# Nanobody design against a RidA family protein

The target was a RidA family protein from Acetobacteraceae, and the sequence used may be a single domain of it. The site of interest combined a helical surface with neighbouring strands and a loop.

Target sequence: MISGTFAPAAIEHRAPLNRPREVRVRRVTGFDRSRNGFSRRLSDQCRQALRNGADSLATAGLSMQDVVRVVYLVRDADAFPACFPFLRDAFGEARPAATLRFVDGFDVDGMQIELELFARAGVSEPDRGTRLRDD

Starting nanobody (VHH, 119 residues): QVQLVESGGGLVQAGGSLRLSCAASGSISRFSIMGWYRQAPGKQRELVATINGKVKTKYADSVKGRFTISRDNAKNTVYLQMNSLKPEDTAVYYCRHEAMPEGGLADYWGQGTQVTVSS

Predicted complex (target, then binder):
């Protein structure tokens, strides 16, 4: 008789996913469809990138408030602080961790900033009686 | 963690000058917005001046031409030169730094220094 019984344990990999779901949005740029291109100023590109990132997260049912880490690739280090008001407005109380990298340039002319967003949704820990777990 | 210490405040006659200093202790990114705000009794805290990078400055209309903000990145210090002082400049002056450490965007305030301008 055919002995395919050992594989059934793998068939039950509908194991519960108690870990928070992580959503990674890569290559978030300041491309502006209304102008078919990039704004001249870094801060305007940053503002558009934040909007584009929020739109991408929304397709997964998430918002910028769910972002826990951002990787910033920025061409002009001295110009980057001009982005701070827009970052504060976009993330509010989320206060994601930041990895900041300065680059010499991008493959696309006029591009000055690229983001990668890491968002989390779902449970933070298994249900072990949360009140009894205050250690 | 960054601590900001303002100094240089005091009592001065109208028409006089003061120079405020704000020294940052601790590790801060050189990529920060530094600035001065002030609050008179019973009023909201208001922007006086900010500096981003070496020379990109912004001033409140009420102080343009009289106040000059500058920074010394080697000393982690921002300055406010206040000339032609008026009684309405009387306030507590606060230093602010806004920076991007690894923990994310952060905002730091000093404890303030009193400036009193007498007529």
């Amino acid at each position: 008789m055919i002995s395919g019984t050992f594989a059934p344990a793998a068939i039950e990999h509908r194991a519960p996913l108690n870990r928070p779901r992580e959503v990674r949005v890569r290559r978030v740029t300041g491309f502006d469809r209304s102008r078919n291109g990039f704004s001249r100023r870094l801060s305007d590109q940053c503002r558009q990138a934040l909007r584009n990132g929020a739109d991408s997260l929304a397709t997964a049912g998430l918002s910028m408030q769910d972002v826990v880490r951002v990787v910033y690739l920025v061409r002009d280090a001295d110009a980057f602080p001009a982005c701070f008001p827009f970052l504060r407005d976009a993330f509010g109380e989320a206060r994601p961790a930041a990895t900041l990298r300065f680059v010499d340039g991008f493959d696309v002319d006029g591009m000055q900033i690229e983001l990668e967003l890491f968002a989390r949704a779902g449970v933070s820990e298994p249900d072990r009686g949360t009140r009894l777990r205050d250690d | 963690q960054v601590q900001l210490v303002e100094s240089g405040g005091g009592l001065v006659q109208a028409g006089g000058s003061l120079r405020l200093s704000c020294a940052a202790s601790g590790s801060i990114s050189r990529f920060s917005i530094m600035g001065w705000y002030r609050q008179a009794p019973g009023k909201q805290r208001e922007l006086v001046a900010t500096i981003n990078g070496k020379v990109k400055t912004k001033y409140a209309d009420s102080v343009k031409g009289r106040f000059t903000i500058s920074r010394d990145n080697a000393k982690n210090t921002v300055y406010l030169q206040m000339n032609s002082l008026k009684p309405e400049d009387t306030a507590v002056y606060y230093c602010r730094h806004e920076a991007m450490p690894e923990g994310g965007l952060a905002d730091y305030w000093g404890q303030g220094t009193q400036v009193t301008v007498s007529s």

The target's helical residues at the site lay between Ala77 and Arg88. Strands supplied Tyr72, Ala97, Ala98 and Phe102, and the loop supplied Arg95 and Pro96. Numbering runs sequentially along each chain, without an antibody numbering scheme.

All structures and outcomes here were computed, and none was measured. Each mutant was made from, and compared with, the best design so far, called the baseline.

## 1. I33L and M100L

The first mutant paired I33L in CDR1 with M100L in CDR3. The starting design had no reliable pose, so neither old residue had contacts to assign. The pair was predicted to strengthen binding greatly, and this mutant became the baseline.

The binder's Leu33 rested on target Pro85, while its Leu100 settled among target Tyr72, Phe80, Phe84, Leu87 and Ala98. Leucine plausibly suited these nonpolar surfaces, but neither swap could be credited alone.

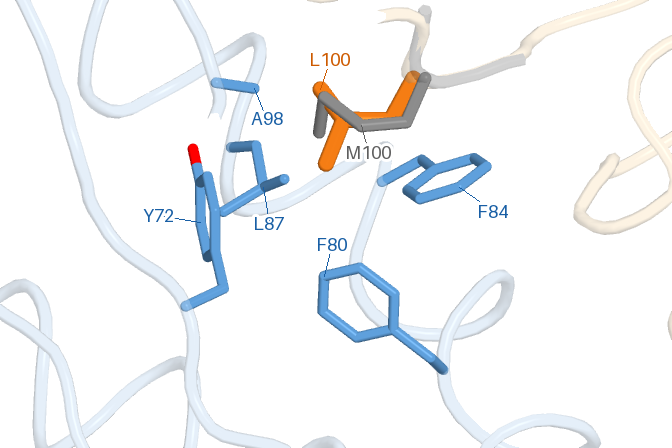
M100L among target Tyr72, Phe80, Phe84, Leu87 and Ala98, with the old side chain gray, the new one orange and target residues blue. Throughout, dashed lines are the polar contacts of just the one model drawn; the text goes by what most predictions agree on, which may be fewer bonds.

## 2. E102G

E102G replaced a CDR3 glutamate whose backbone hydrogen-bonded to that of target Ala98. Predicted binding fell far below the baseline, and the swap was dropped.

The mutant had no dependable pose. Glycine can make the same backbone bond, so its extra flexibility may have unsettled the loop.

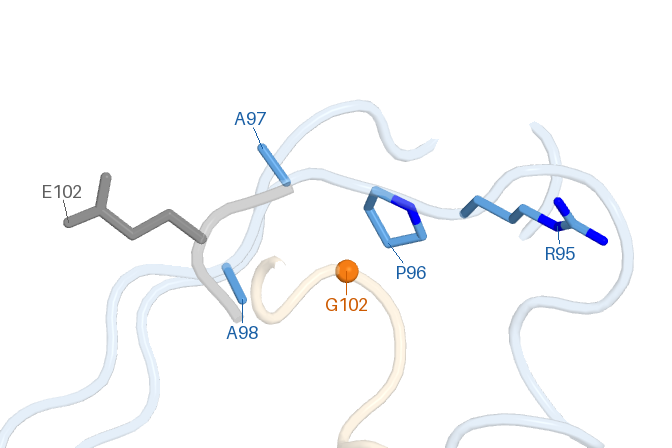
E102G laid onto the earlier design's pose, beside target Arg95, Pro96, Ala97 and Ala98.

## 3. G103A

G103A added a methyl group to a CDR3 residue that grazed target Arg95, Pro96 and Ala97. Taken alone, this mutant was expected to bind far less tightly than the baseline, and it was not kept.

No convincing pose emerged. The loop may have needed a backbone angle that glycine adopts easily, or lacked room for the methyl.

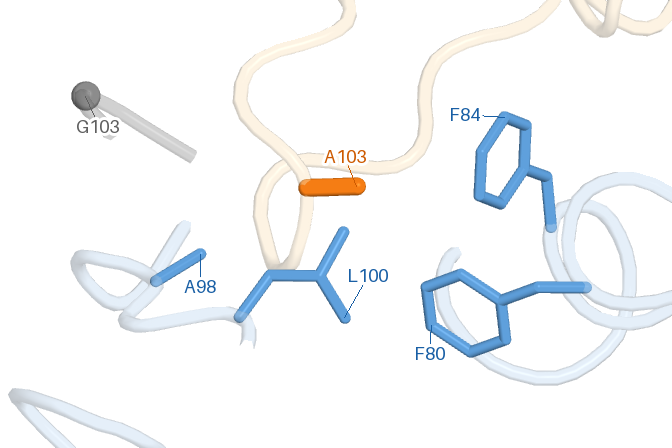
G103A laid onto the earlier design's pose, with target Phe80, Phe84, Ala98 and Leu100.

## 4. S32I

S32I changed a CDR1 serine in light contact with target Pro81 and Phe84. In the modelling, the mutant badly underperformed the baseline and was discarded.

Its placement on the target became uncertain. Although the nearby target residues were nonpolar, a stiff, beta-branched side chain may have fitted poorly in this part of CDR1.

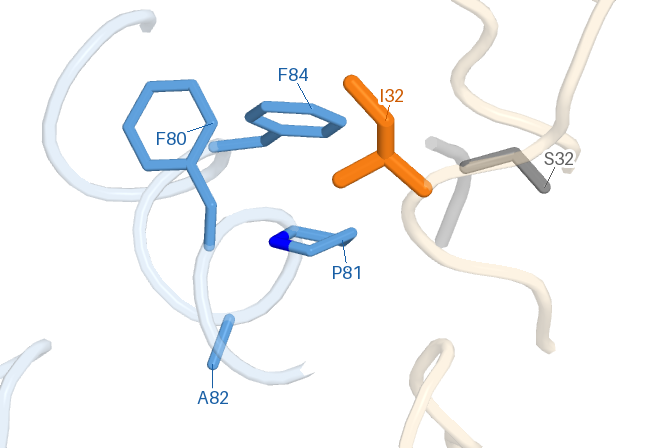
S32I laid onto the earlier design's pose, near target Phe80, Pro81, Ala82 and Phe84.

## 5. L33A

L33A shortened the CDR1 leucine that lay against target Pro85. The prediction was that it weakened binding severely, so Leu33 stayed.

The mutant could not be placed with confidence. Alanine was probably too short to cover the proline ring, which suggested that nonpolar bulk here helped seat the binder.

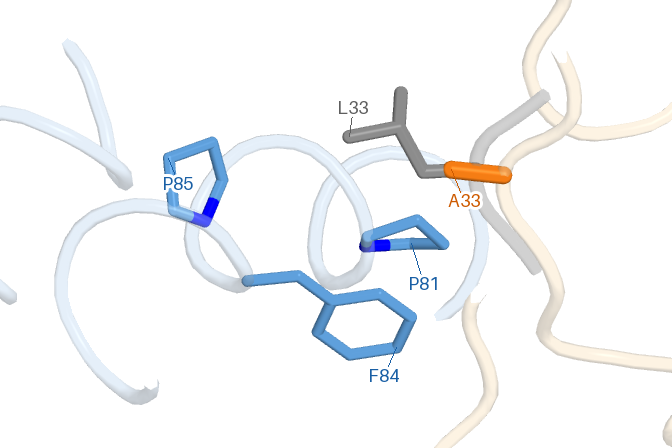
L33A near target Pro81, Phe84 and Pro85.

## 6. D107S

D107S removed a negative charge from CDR3, where the aspartate only brushed target Arg88. Computed binding went up against the baseline, and the swap was carried forward.

Ser107 made no lasting contact with the target, but the binder's Lys54 now packed against target Asp78. A small shift in the loop or the pose may have been responsible, though the contacts did not establish why.

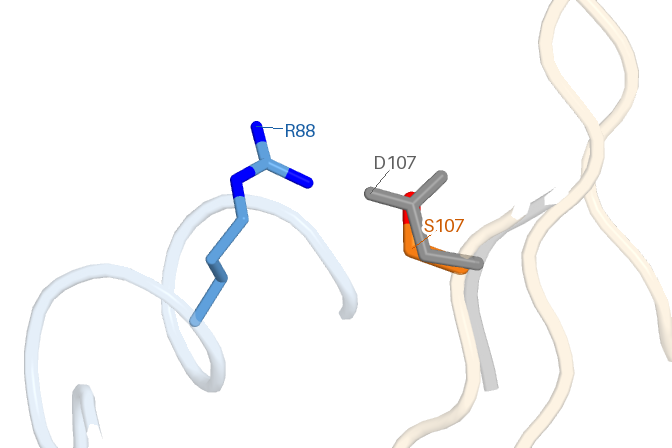
D107S near target Arg88.

## 7. L100F

L100F put an aromatic ring in place of the CDR3 leucine nestled among target Tyr72, Phe80, Phe84, Leu87 and Ala98. This mutant was expected to bind much less tightly than the baseline and was set aside.

Phe100 kept all those partners and also reached the target's own Leu100. However, the binder's Asn52 lost its packing on target Pro81, and its Glu102 lost the backbone bond to target Ala98. The ring was probably too large, filling the pocket at the cost of contacts elsewhere.

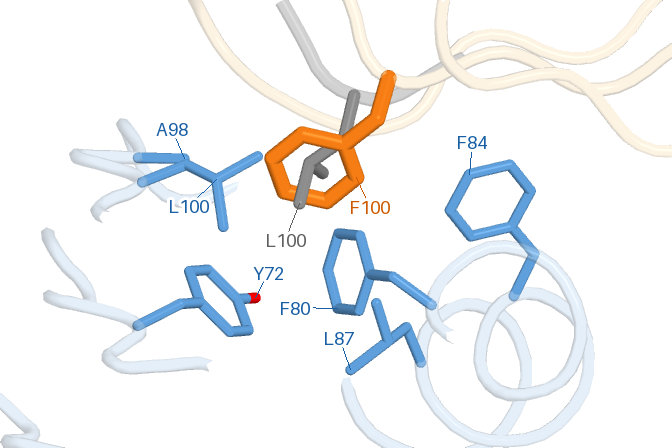
L100F among target Tyr72, Phe80, Phe84, Leu87, Ala98 and Leu100.

## 8. G103A and L105I

This mutant combined two CDR3 swaps, G103A and L105I. Gly103 had skimmed target Arg95, Pro96 and Ala97, while Leu105 had packed against target Phe84, Leu87 and Arg88. As modelled, the pair fell far short of the baseline, and neither swap was kept.

There was no reliable pose. G103A had already had that effect alone, so the result said little about Ile105 except that it did not rescue the design.

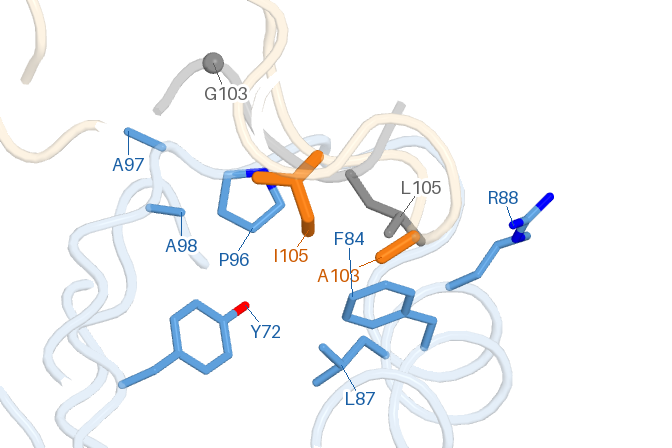
L105I and G103A with target Tyr72, Phe84, Leu87, Arg88, Pro96, Ala97 and Ala98.

## 9. N52T

N52T replaced a CDR2 asparagine that hydrogen-bonded to the backbone of target Asp78 and leaned on target Pro81. The swap was predicted to strengthen binding, and it joined the baseline.

Thr52 made only light contact with target Asp78, Pro81 and Ala82, and the hydrogen bond was gone. Its compact shape may have sat more comfortably against the helix, but the contacts alone did not explain the gain.

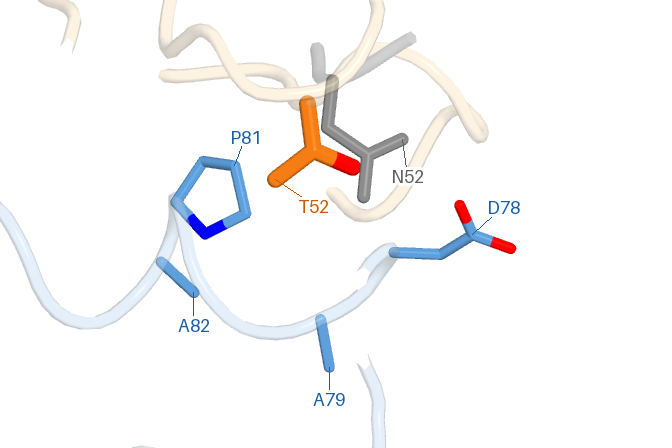
N52T beside target Asp78, Ala79, Pro81 and Ala82.

## 10. L100V

L100V shortened the CDR3 leucine in the pocket formed by target Tyr72, Phe80, Phe84, Leu87 and Ala98. Predicted binding was down against the baseline, so leucine was retained.

Val100 packed only against target Phe80 and Phe84. Valine seemed to underfill a pocket that phenylalanine had overfilled, with the excess bulk proving more costly.

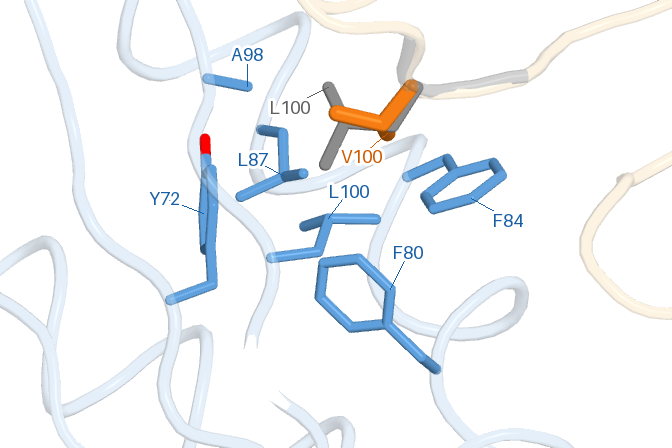
L100V among target Tyr72, Phe80, Phe84, Leu87, Ala98 and Leu100.

## 11. G104D

G104D placed an acid at a CDR3 position that lightly touched target Pro96, Ala97 and Ala98. The mutant was expected to bind far more weakly than the baseline and was not pursued.

Asp104 packed against target Arg95 and formed a salt bridge with it. Meanwhile, the binder lost its Arg30 salt bridge to target Asp78, its Leu100 contact with target Leu87, and its Glu102 backbone bond to target Ala98. Accommodating the aspartate probably pulled CDR3 out of position.

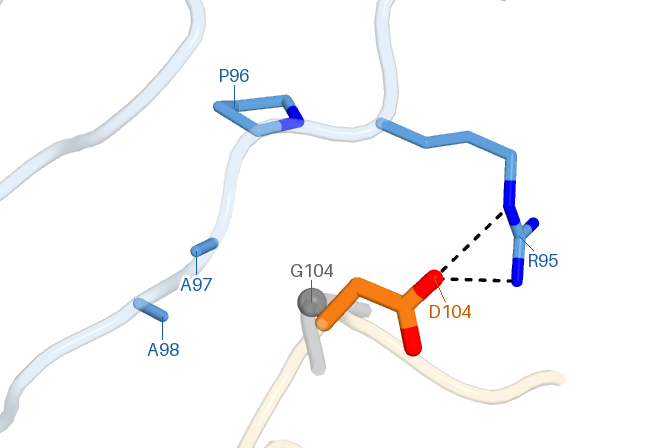
G104D beside target Arg95, Pro96, Ala97 and Ala98.

## 12. K54G and E102L

K54G removed a CDR2 lysine that rested on target Asp78, and E102L replaced the CDR3 glutamate whose backbone bonded to target Ala98. In the prediction, the mutant underperformed the baseline, and both swaps were dropped.

Gly54 only grazed target Asp78, while Leu102 preserved the backbone bond, showing that glutamate was not required for it. Losing a positive side chain beside an acid could have caused the decline, but the two swaps were not separated.

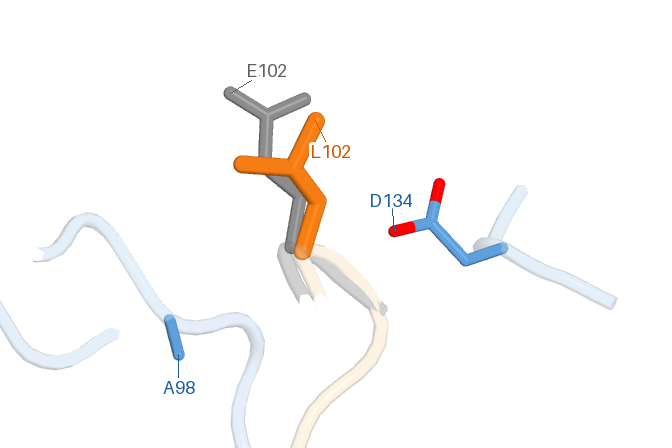
E102L with target Ala98 and Asp134.

## 13. K56I

K56I changed a CDR2 lysine that had no consistent contact with the target. The swap was predicted to leave binding about the same, and the baseline stood.

Ile56 picked up packing against target Ala79. This small contact probably lay too far toward the rim to matter.

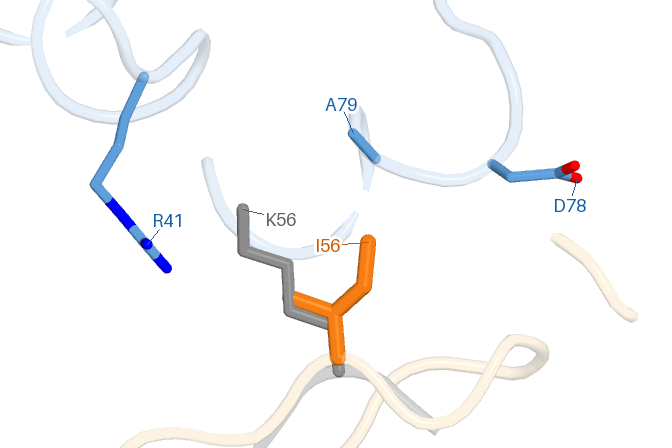
K56I near target Arg41, Asp78 and Ala79.

## 14. F31H

F31H exchanged the CDR1 ring that lay against target Ala77 and Phe102. Computed binding was roughly level with the baseline, and Phe31 was kept.

His31 packed against the same two residues. A flat ring seemed sufficient here, even a smaller and more polar one.

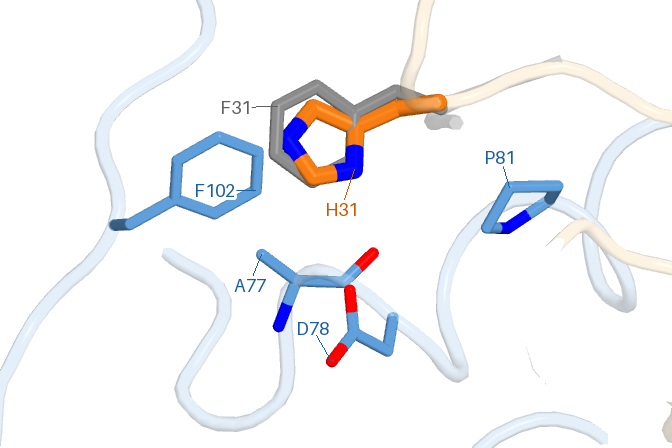
F31H with target Ala77, Asp78, Pro81 and Phe102.

## 15. S32N

S32N enlarged the CDR1 serine that sat in glancing contact with target Pro81 and Phe84. This mutant was expected to bind more tightly than the baseline, and it was adopted.

Asn32 touched the same residues just as lightly, so the contacts offered no explanation. Given the isoleucine result, a polar side chain without beta-branching may have better supported the loop's shape.

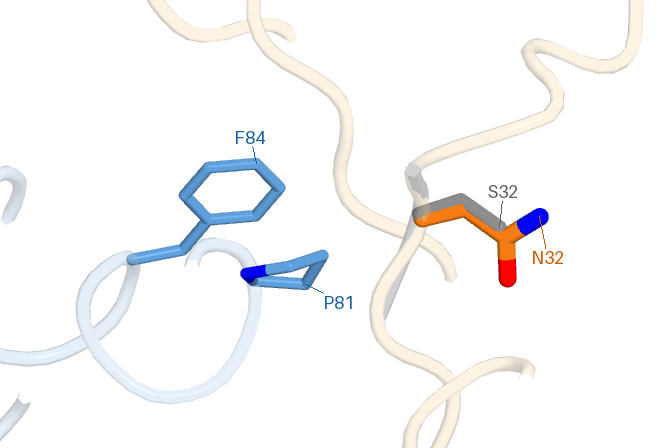
S32N near target Pro81 and Phe84.

## The best design

The best design carried S32N, I33L, N52T, M100L and D107S. It had a confidently modelled interface and was predicted to bind far better than the start.

Final sequence: QVQLVESGGGLVQAGGSLRLSCAASGSISRFNLMGWYRQAPGKQRELVATITGKVKTKYADSVKGRFTISRDNAKNTVYLQMNSLKPEDTAVYYCRHEALPEGGLASYWGQGTQVTVSS

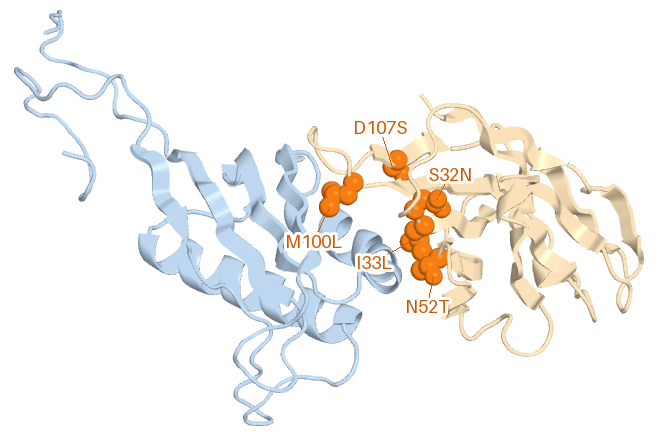
The final complex, with the target pale blue, the binder pale orange and side chains that differ from the start shown as orange spheres.

## What the predictions favored

The predictions favored a nonpolar core, with binder Leu100 in the pocket of target Tyr72, Phe80, Phe84, Leu87 and Ala98. Binder Leu33 covered target Pro81, Phe84 and Pro85, and binder Leu105 lay on target Phe84, Leu87 and Arg88. Target Arg88 also took a hydrogen bond from framework Tyr37 and a salt bridge from binder Glu98, despite the like charge of binder Arg96 close by.

Around that core, the favored binder had a ring at 31, asparagine at 32, threonine at 52 and serine at 107, and it retained Lys54 against target Asp78. Its Glu102 backbone paired with target Ala98, followed by glycines at 103 and 104.

The predictions argued against phenylalanine or valine at binder position 100, alanine at 33, isoleucine at 32, glycine at 102, alanine at 103 and aspartate at 104. New contacts, even a salt bridge, did not pay when they came at the expense of CDR3's fit against the target strand.